Minibinder variants against Erythrobacter glutathione peroxidase

The target was glutathione peroxidase from Erythrobacter: MSDEKSNDVPPDHLSVNPRSPAFDAEVLQRGVGIRFKDRVRTDIEEYSISEGWVRVQAGKTVDRKGQPLTIKLTGPVEAWYEDLGDNPPVAKKE

The starting minibinder was: GKSREELKREILERIYNTRALIGGGGMFSPGYVRMELYDIREYFRELYGVDAYEDILNRLRRIIRSEELSREEVREILDEVERIVRQ

Computed backbone of the complex, before any changes:
Amino acid sequence: MSDEKSNDVPPDHLSVNPRSPAFDAEVLQRGVGIRFKDRVRTDIEEYSISEGWVRVQAGKTVDRKGQPLTIKLTGPVEAWYEDLGDNPPVAKKE
Amino acid sequence: GKSREELKREILERIYNTRALIGGGGMFSPGYVRMELYDIREYFRELYGVDAYEDILNRLRRIIRSEELSREEVREILDEVERIVRQ
């Protein structure tokens, strides 16, 4: 049985920063689509669906640890796996 | 310092992570890709020195410093580094 398809959504919290506890290479490899404030985005570096925010890069500047500087934007976040074809299950805050 | 086996393991782990970062989709950061490539280059240089694979070290530096990051070039250099590390 394929019950996993209806629950096959990205995690609540995900980051592209390999040093973050929210980094997950196997999740990222599938491709993760993001909708933020009803617009599809391709520049998201981190998100939390339950807390309602994303982080995007602020230019090419890095912080003291050599990591890209980001800014946090608050709003509704939805996420889905891009390897599931049309109409994938969507993770969103209920 | 790290043993030779530890260095190889670190390089392979960073390659795995970097492939995930260049896989595509709505989540992408050239900055973190460059950061991972920098670590790979430093471990590779520590493992093999500066002379044996100078062309690999130079290719990594060029990609890291490029204004626009090419996913294809990154994929190609990761494949080559992995081949060398696994022989």

All structures, gains, losses and neutral effects described here were computed, not measured.

Each variant was made from the best design so far, the parent sequence. Against it, M35G in helix 2 was predicted to leave binding about unchanged. The methionine had rested on target Q67, while glycine made no lasting contact, suggesting that this side chain contributed little. The parent sequence was kept, as after every neutral or poorer result.

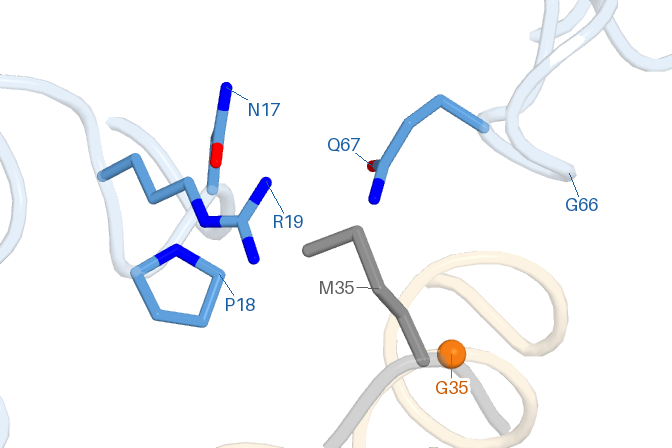
M35G near target P18, R19 and Q67, with the old side chain gray, the new residue orange and target residues blue. Dashes in these pictures mark polar contacts in a single prediction; a bond that most other predictions lack is treated as absent in the text.

There was reason to expect that Y16H, in helix 1, made binding neither stronger nor weaker. Tyrosine had packed against target A25, and histidine only grazed A25, E26 and Q29. A snug ring on that target helix seemed dispensable.

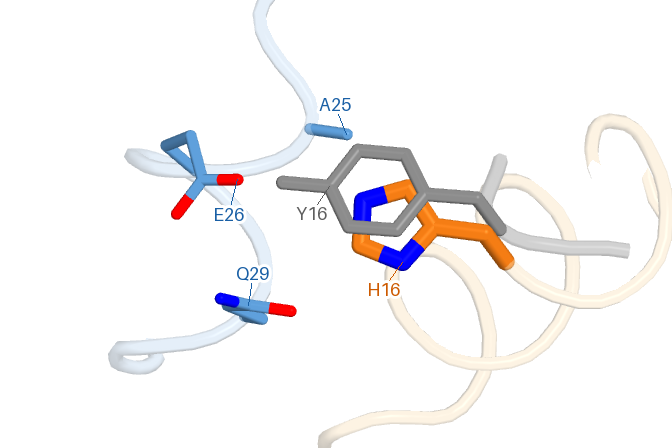
Y16H beside target A25, E26 and Q29.

Per the model, D39Y in helix 2 probably left recognition of the target intact. A salt bridge to target R19 disappeared, and tyrosine found no steady partner. Water competes for charged groups, which may explain why the pair was worth so little.

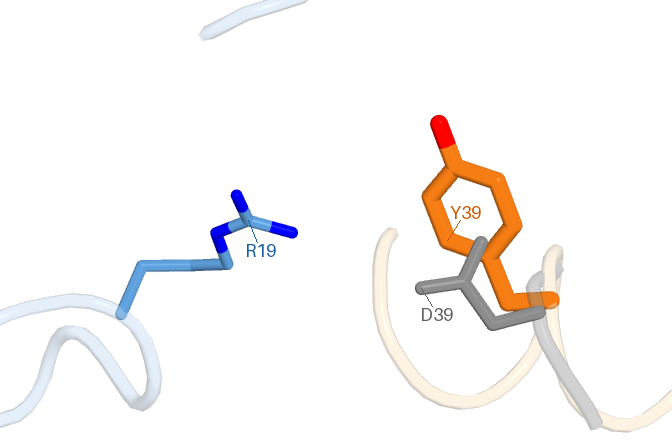
D39Y beside target R19.

Together, L21Y, M27H, Y32V and M35I were predicted to give a far poorer binder. The variant could not be placed reliably on the target. Binder M27, in the loop after helix 1, had sat among target L14, V16, L28, V32, I34 and Y47. Polar histidine plausibly suited this hydrophobic pocket badly, though the other replacements also altered contacting residues.

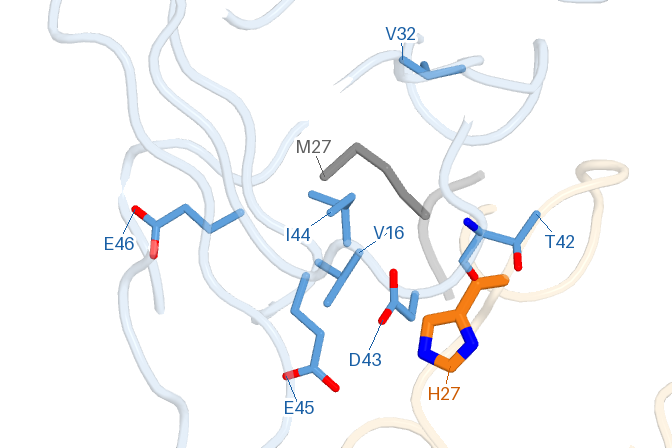
M27H laid onto the parent sequence's pose, near target V16, V32, I44 and E45.

The pair N17H and E36Y was expected to make binding neither stronger nor weaker. Histidine lay against target F23 as asparagine had, while tyrosine loosened the contact with target P18. The binder loop gained backbone hydrogen bonds to target D43 and I44, perhaps offsetting the lost salt bridge between binder D39 and target R19.

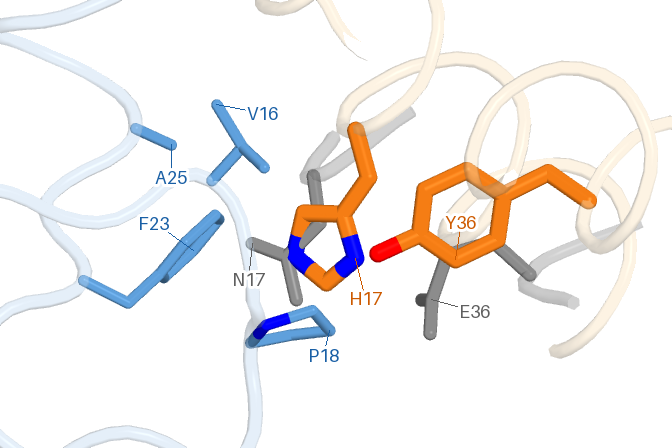
N17H and E36Y with target V16, P18, F23 and A25.

Per the model, A20M with E36A probably impaired recognition. Binder A20 had fitted against target A25 and Q29, and binder E36 against target P18. Methionine may have crowded the target helix, but the variant's placement was too uncertain to tell.

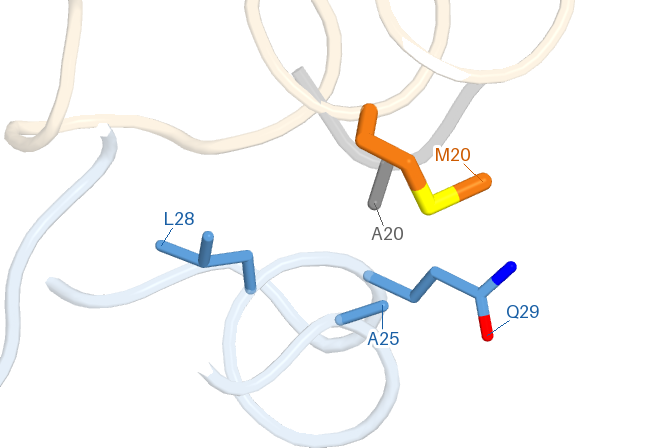
A20M beside target A25, L28 and Q29.

Against the parent sequence, Y16R, G25H, Y32L and M35T were predicted to yield a poorer binder. Arginine formed a salt bridge with target E26, and the histidine backbone bonded to target E82. Leucine still touched target V16 and N17 but lost tyrosine's hydrogen bond to N17 and its packing on P18 and P68, while threonine let go of target Q67. The losses may have outweighed the new polar contacts.

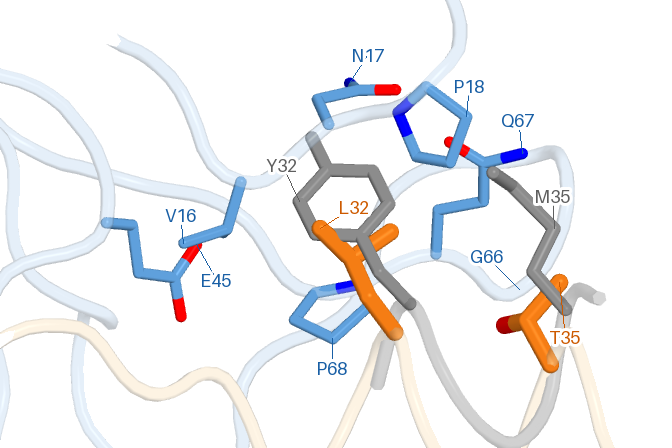
Y32L and M35T near target V16, N17, P18, Q67 and P68.

There was reason to expect that L21I, S29D, Y32G and M35V together weakened binding. No dependable pose emerged. Binder S29 had hydrogen-bonded to target E45, so aspartate may have introduced charge repulsion, while glycine removed a well-packed ring. Neither effect was isolated.

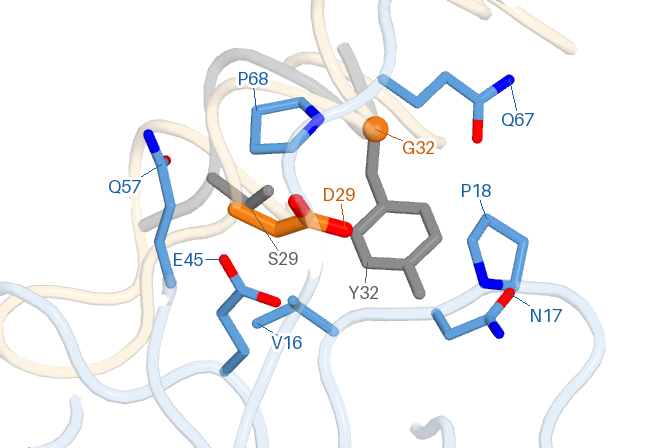
S29D and Y32G near target V16, N17, P18 and E45.

In the model, A20I, F28L, M35Y and E36M probably impaired recognition. The new contacts could not be established. A larger residue at binder position 20 again accompanied a loss, consistent with limited room beside target A25 and Q29, although any of the four replacements could have contributed.

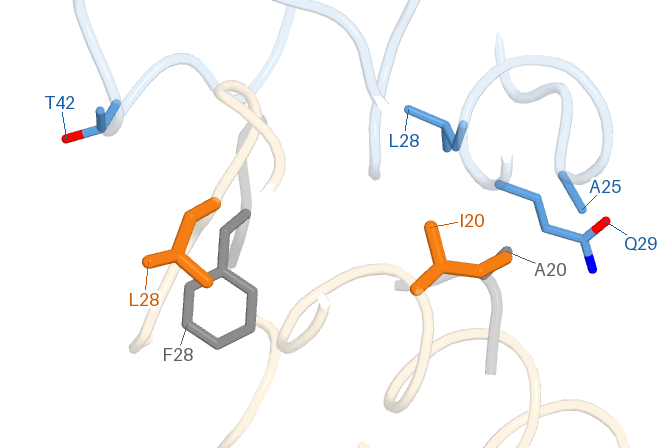
A20I and F28L with target A25, L28, Q29 and T42.

G24S with M27I was predicted to leave a poorer binder. Its position on the target was unclear. Binder G24 had only brushed target G31, whereas binder M27 had filled the hydrophobic pocket. Isoleucine is also hydrophobic but is shorter and branches near the backbone, so shape may have mattered, as may the added serine.

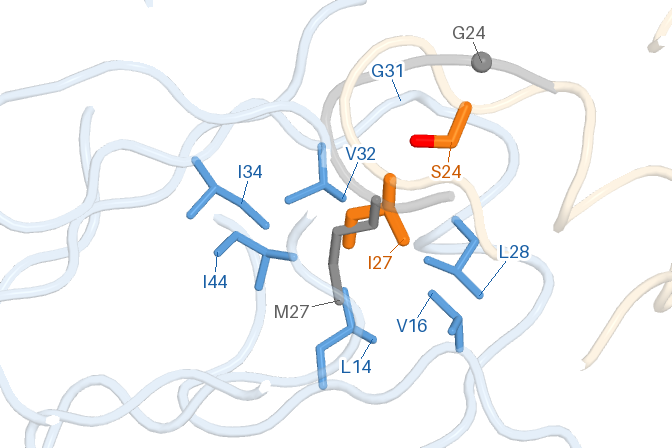
M27I and G24S among target L14, V16, L28, G31, V32 and I34.

There was reason to expect that Y32K with M35G made binding stronger. Lysine kept only the packing on target N17, and glycine gave up target Q67. Since M35G alone had been neutral, the lysine was the likely cause, by itself or in combination. Binder F28 gained a backbone hydrogen bond to target I44 and binder S29 settled against target V16, but both contacts had also appeared in a neutral variant and did not fully explain the gain. This variant became the parent sequence.

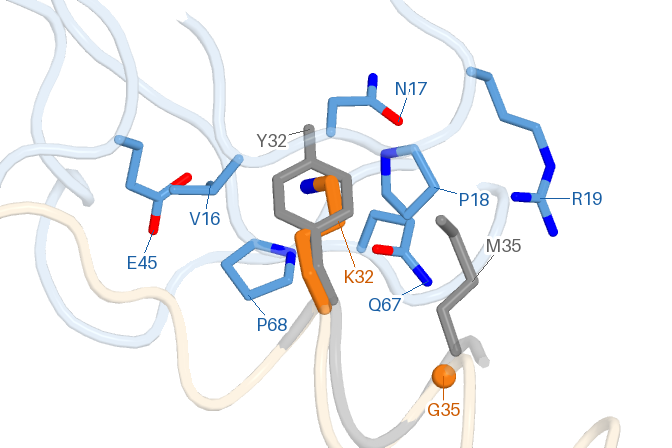
Y32K and M35G near target V16, N17, E45 and Q67.

Per the model, F28Y with K32S probably impaired recognition. Tyrosine preserved the backbone bond to target I44, while serine only skimmed target N17 and its neighbours. Losing lysine's reach and charge was a plausible cause, though it was not tested alone.

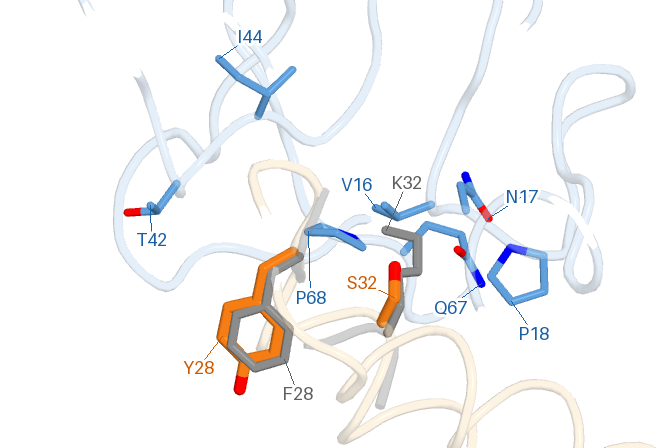
F28Y and K32S with target V16, N17, T42 and I44.

Against the parent sequence, Y16H, L21K, G24I and K32N were predicted to give a much poorer binder. The model settled on no trustworthy arrangement. Binder L21 had covered target V16, and placing a charge on that nonpolar surface was one of several possible penalties.

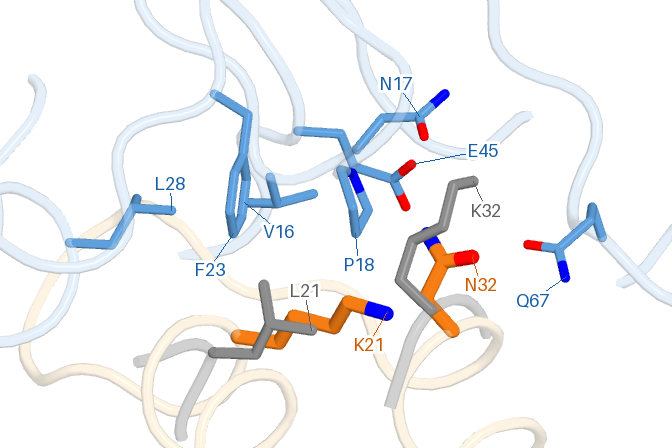
K32N and L21K near target V16, N17, F23 and E45.

M27Y alone was expected to make binding far weaker. Flexible methionine had reached into the target's hydrophobic pocket, and with tyrosine no credible complex was found. A rigid, hydroxyl-bearing ring presumably could not fit the same space.

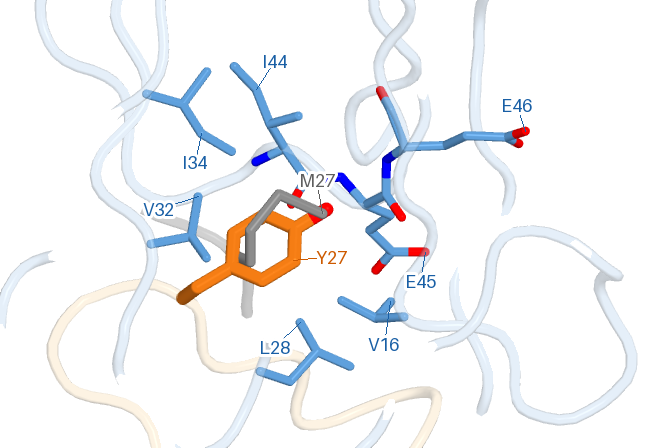
M27Y among target V16, L28, V32, I34 and I44.

Per the model, G23R probably enhanced recognition, and by a large margin. Glycine, near the end of helix 1, had made no stable contact. Arginine lay along target Q29 and G31 and hydrogen-bonded to the backbone of target Q29 and R30. Free carbonyls at the end of a helix suit a positive hydrogen-bond donor, and replacing glycine may also have steadied the binder's own helix. The replacement was carried forward.

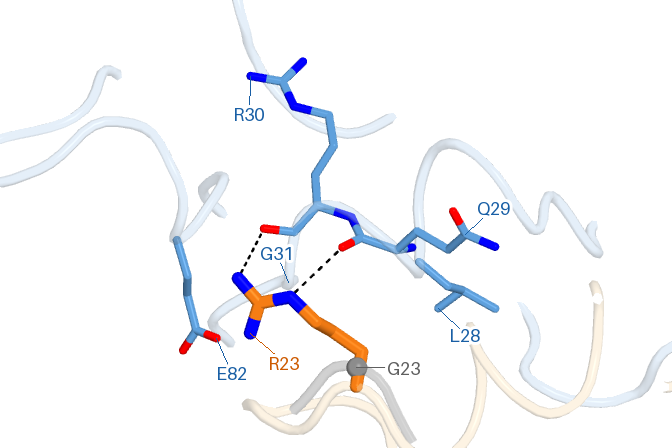
G23R beside target Q29, R30 and G31.

Together, I22L, G24A, D55N and R71K were predicted to make a better binder. Where glycine had hardly met the target, alanine packed against target L28 and formed a backbone hydrogen bond with target V32. Binder R23, G26 and M27 gained backbone bonds to target G31, E82 and V32 respectively, although some contacts went, including the arginine's bond to target R30. The other three replacements made no steady target contact, leaving G24A the likeliest but unproven contributor. All four entered the parent sequence.

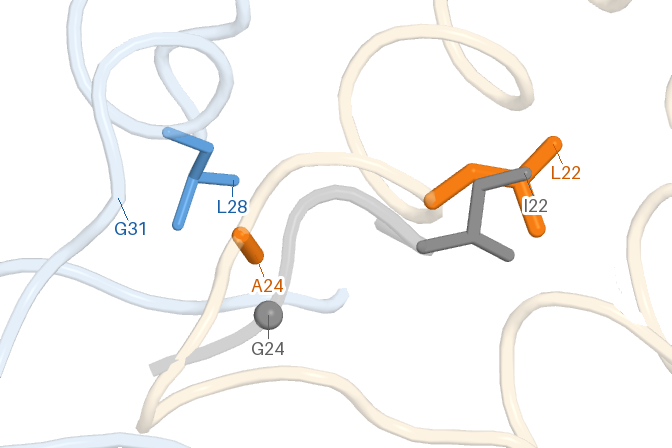
G24A and I22L near target L28 and G31.

There was reason to expect that M27S made binding far weaker. Serine gave up most of methionine's pocket contacts and instead bonded to the backbone of target I34, R41, D43 and I44, while binder F28 moved onto target V16, L28 and V32. Neither the hydrogen bonds nor the shifted ring appeared to make up for the buried methionine.

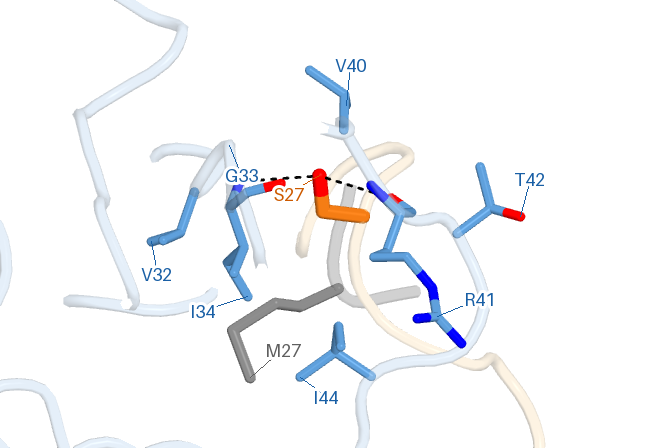
M27S among target G33, I34, R41 and I44.

Per the model, Y16M, A20H, R23K and K32N probably impaired recognition severely. No reliable bound structure resulted, so the causes could not be separated. The three helix 1 residues had engaged target A25, E26, Q29 and G31, and binder K32 had by then formed a salt bridge with target E45, which neutral asparagine could not reproduce.

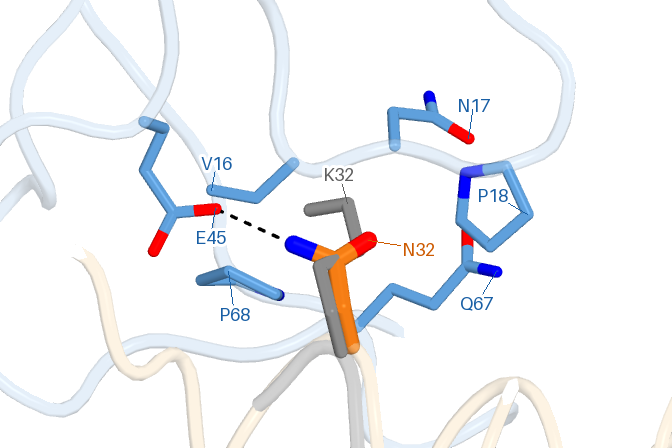
K32N near target V16, N17 and E45.

Against the parent sequence, A24T was predicted to leave a far poorer binder. Threonine lost alanine's packing on target L28 and its backbone bond to target V32. The backbone bonds recently gained by binder R23, G26 and M27 went too. A branched side chain seemed too bulky for this close approach of the two chains.

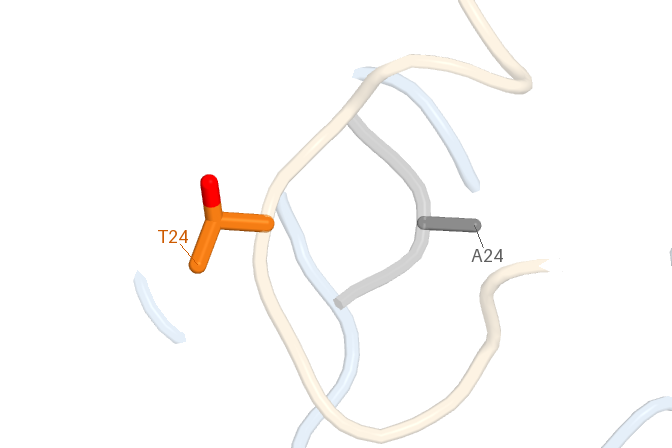
A24T, with the parent binder laid onto the variant's pose.

The best design overall carried I22L, G23R, G24A, Y32K, M35G, D55N and R71K, and was predicted to bind far better than the start, with a confidently modelled interface. Its sequence was: GKSREELKREILERIYNTRALLRAGGMFSPGKVRGELYDIREYFRELYGVDAYENILNRLRRIIRSEELSKEEVREILDEVERIVRQ

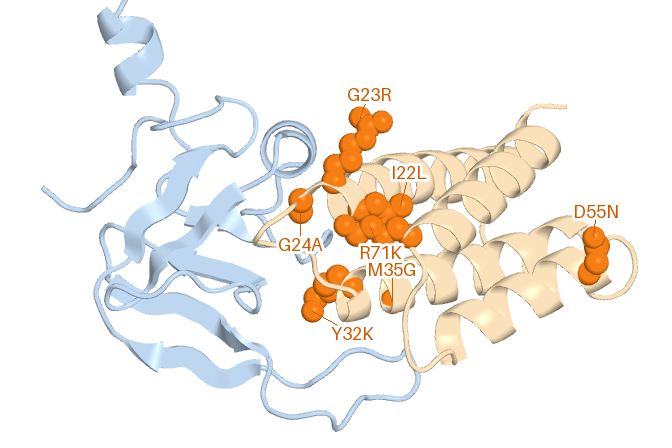
The whole final complex, with the target pale blue, the binder pale orange and side chains differing from the start as orange spheres.

The predictions favored a binder anchored by a flexible, unbranched methionine at position 27, in the pocket formed by target L14, V16, L28, V32, I34 and Y47. Beside it they favored arginine at 23 against target Q29, and a small alanine at 24 that apparently let the binder backbone pair with target G31 and V32. Lysine was preferred at 32, where it joined binder S29 in engaging target E45. A small A20 and a nonpolar L21 on the binder also seemed worth keeping, though they were replaced only in combinations. Binder positions 16, 17, 35, 36 and 39 each tolerated a replacement.

The clearest things to avoid were tyrosine or serine at 27 and threonine at 24. Less certainly, the predictions disfavored bulk at 20, charge at 21, an acid at 29 and short side chains at 32. Added hydrogen bonds did not rescue predicted binding once the methionine anchor was gone.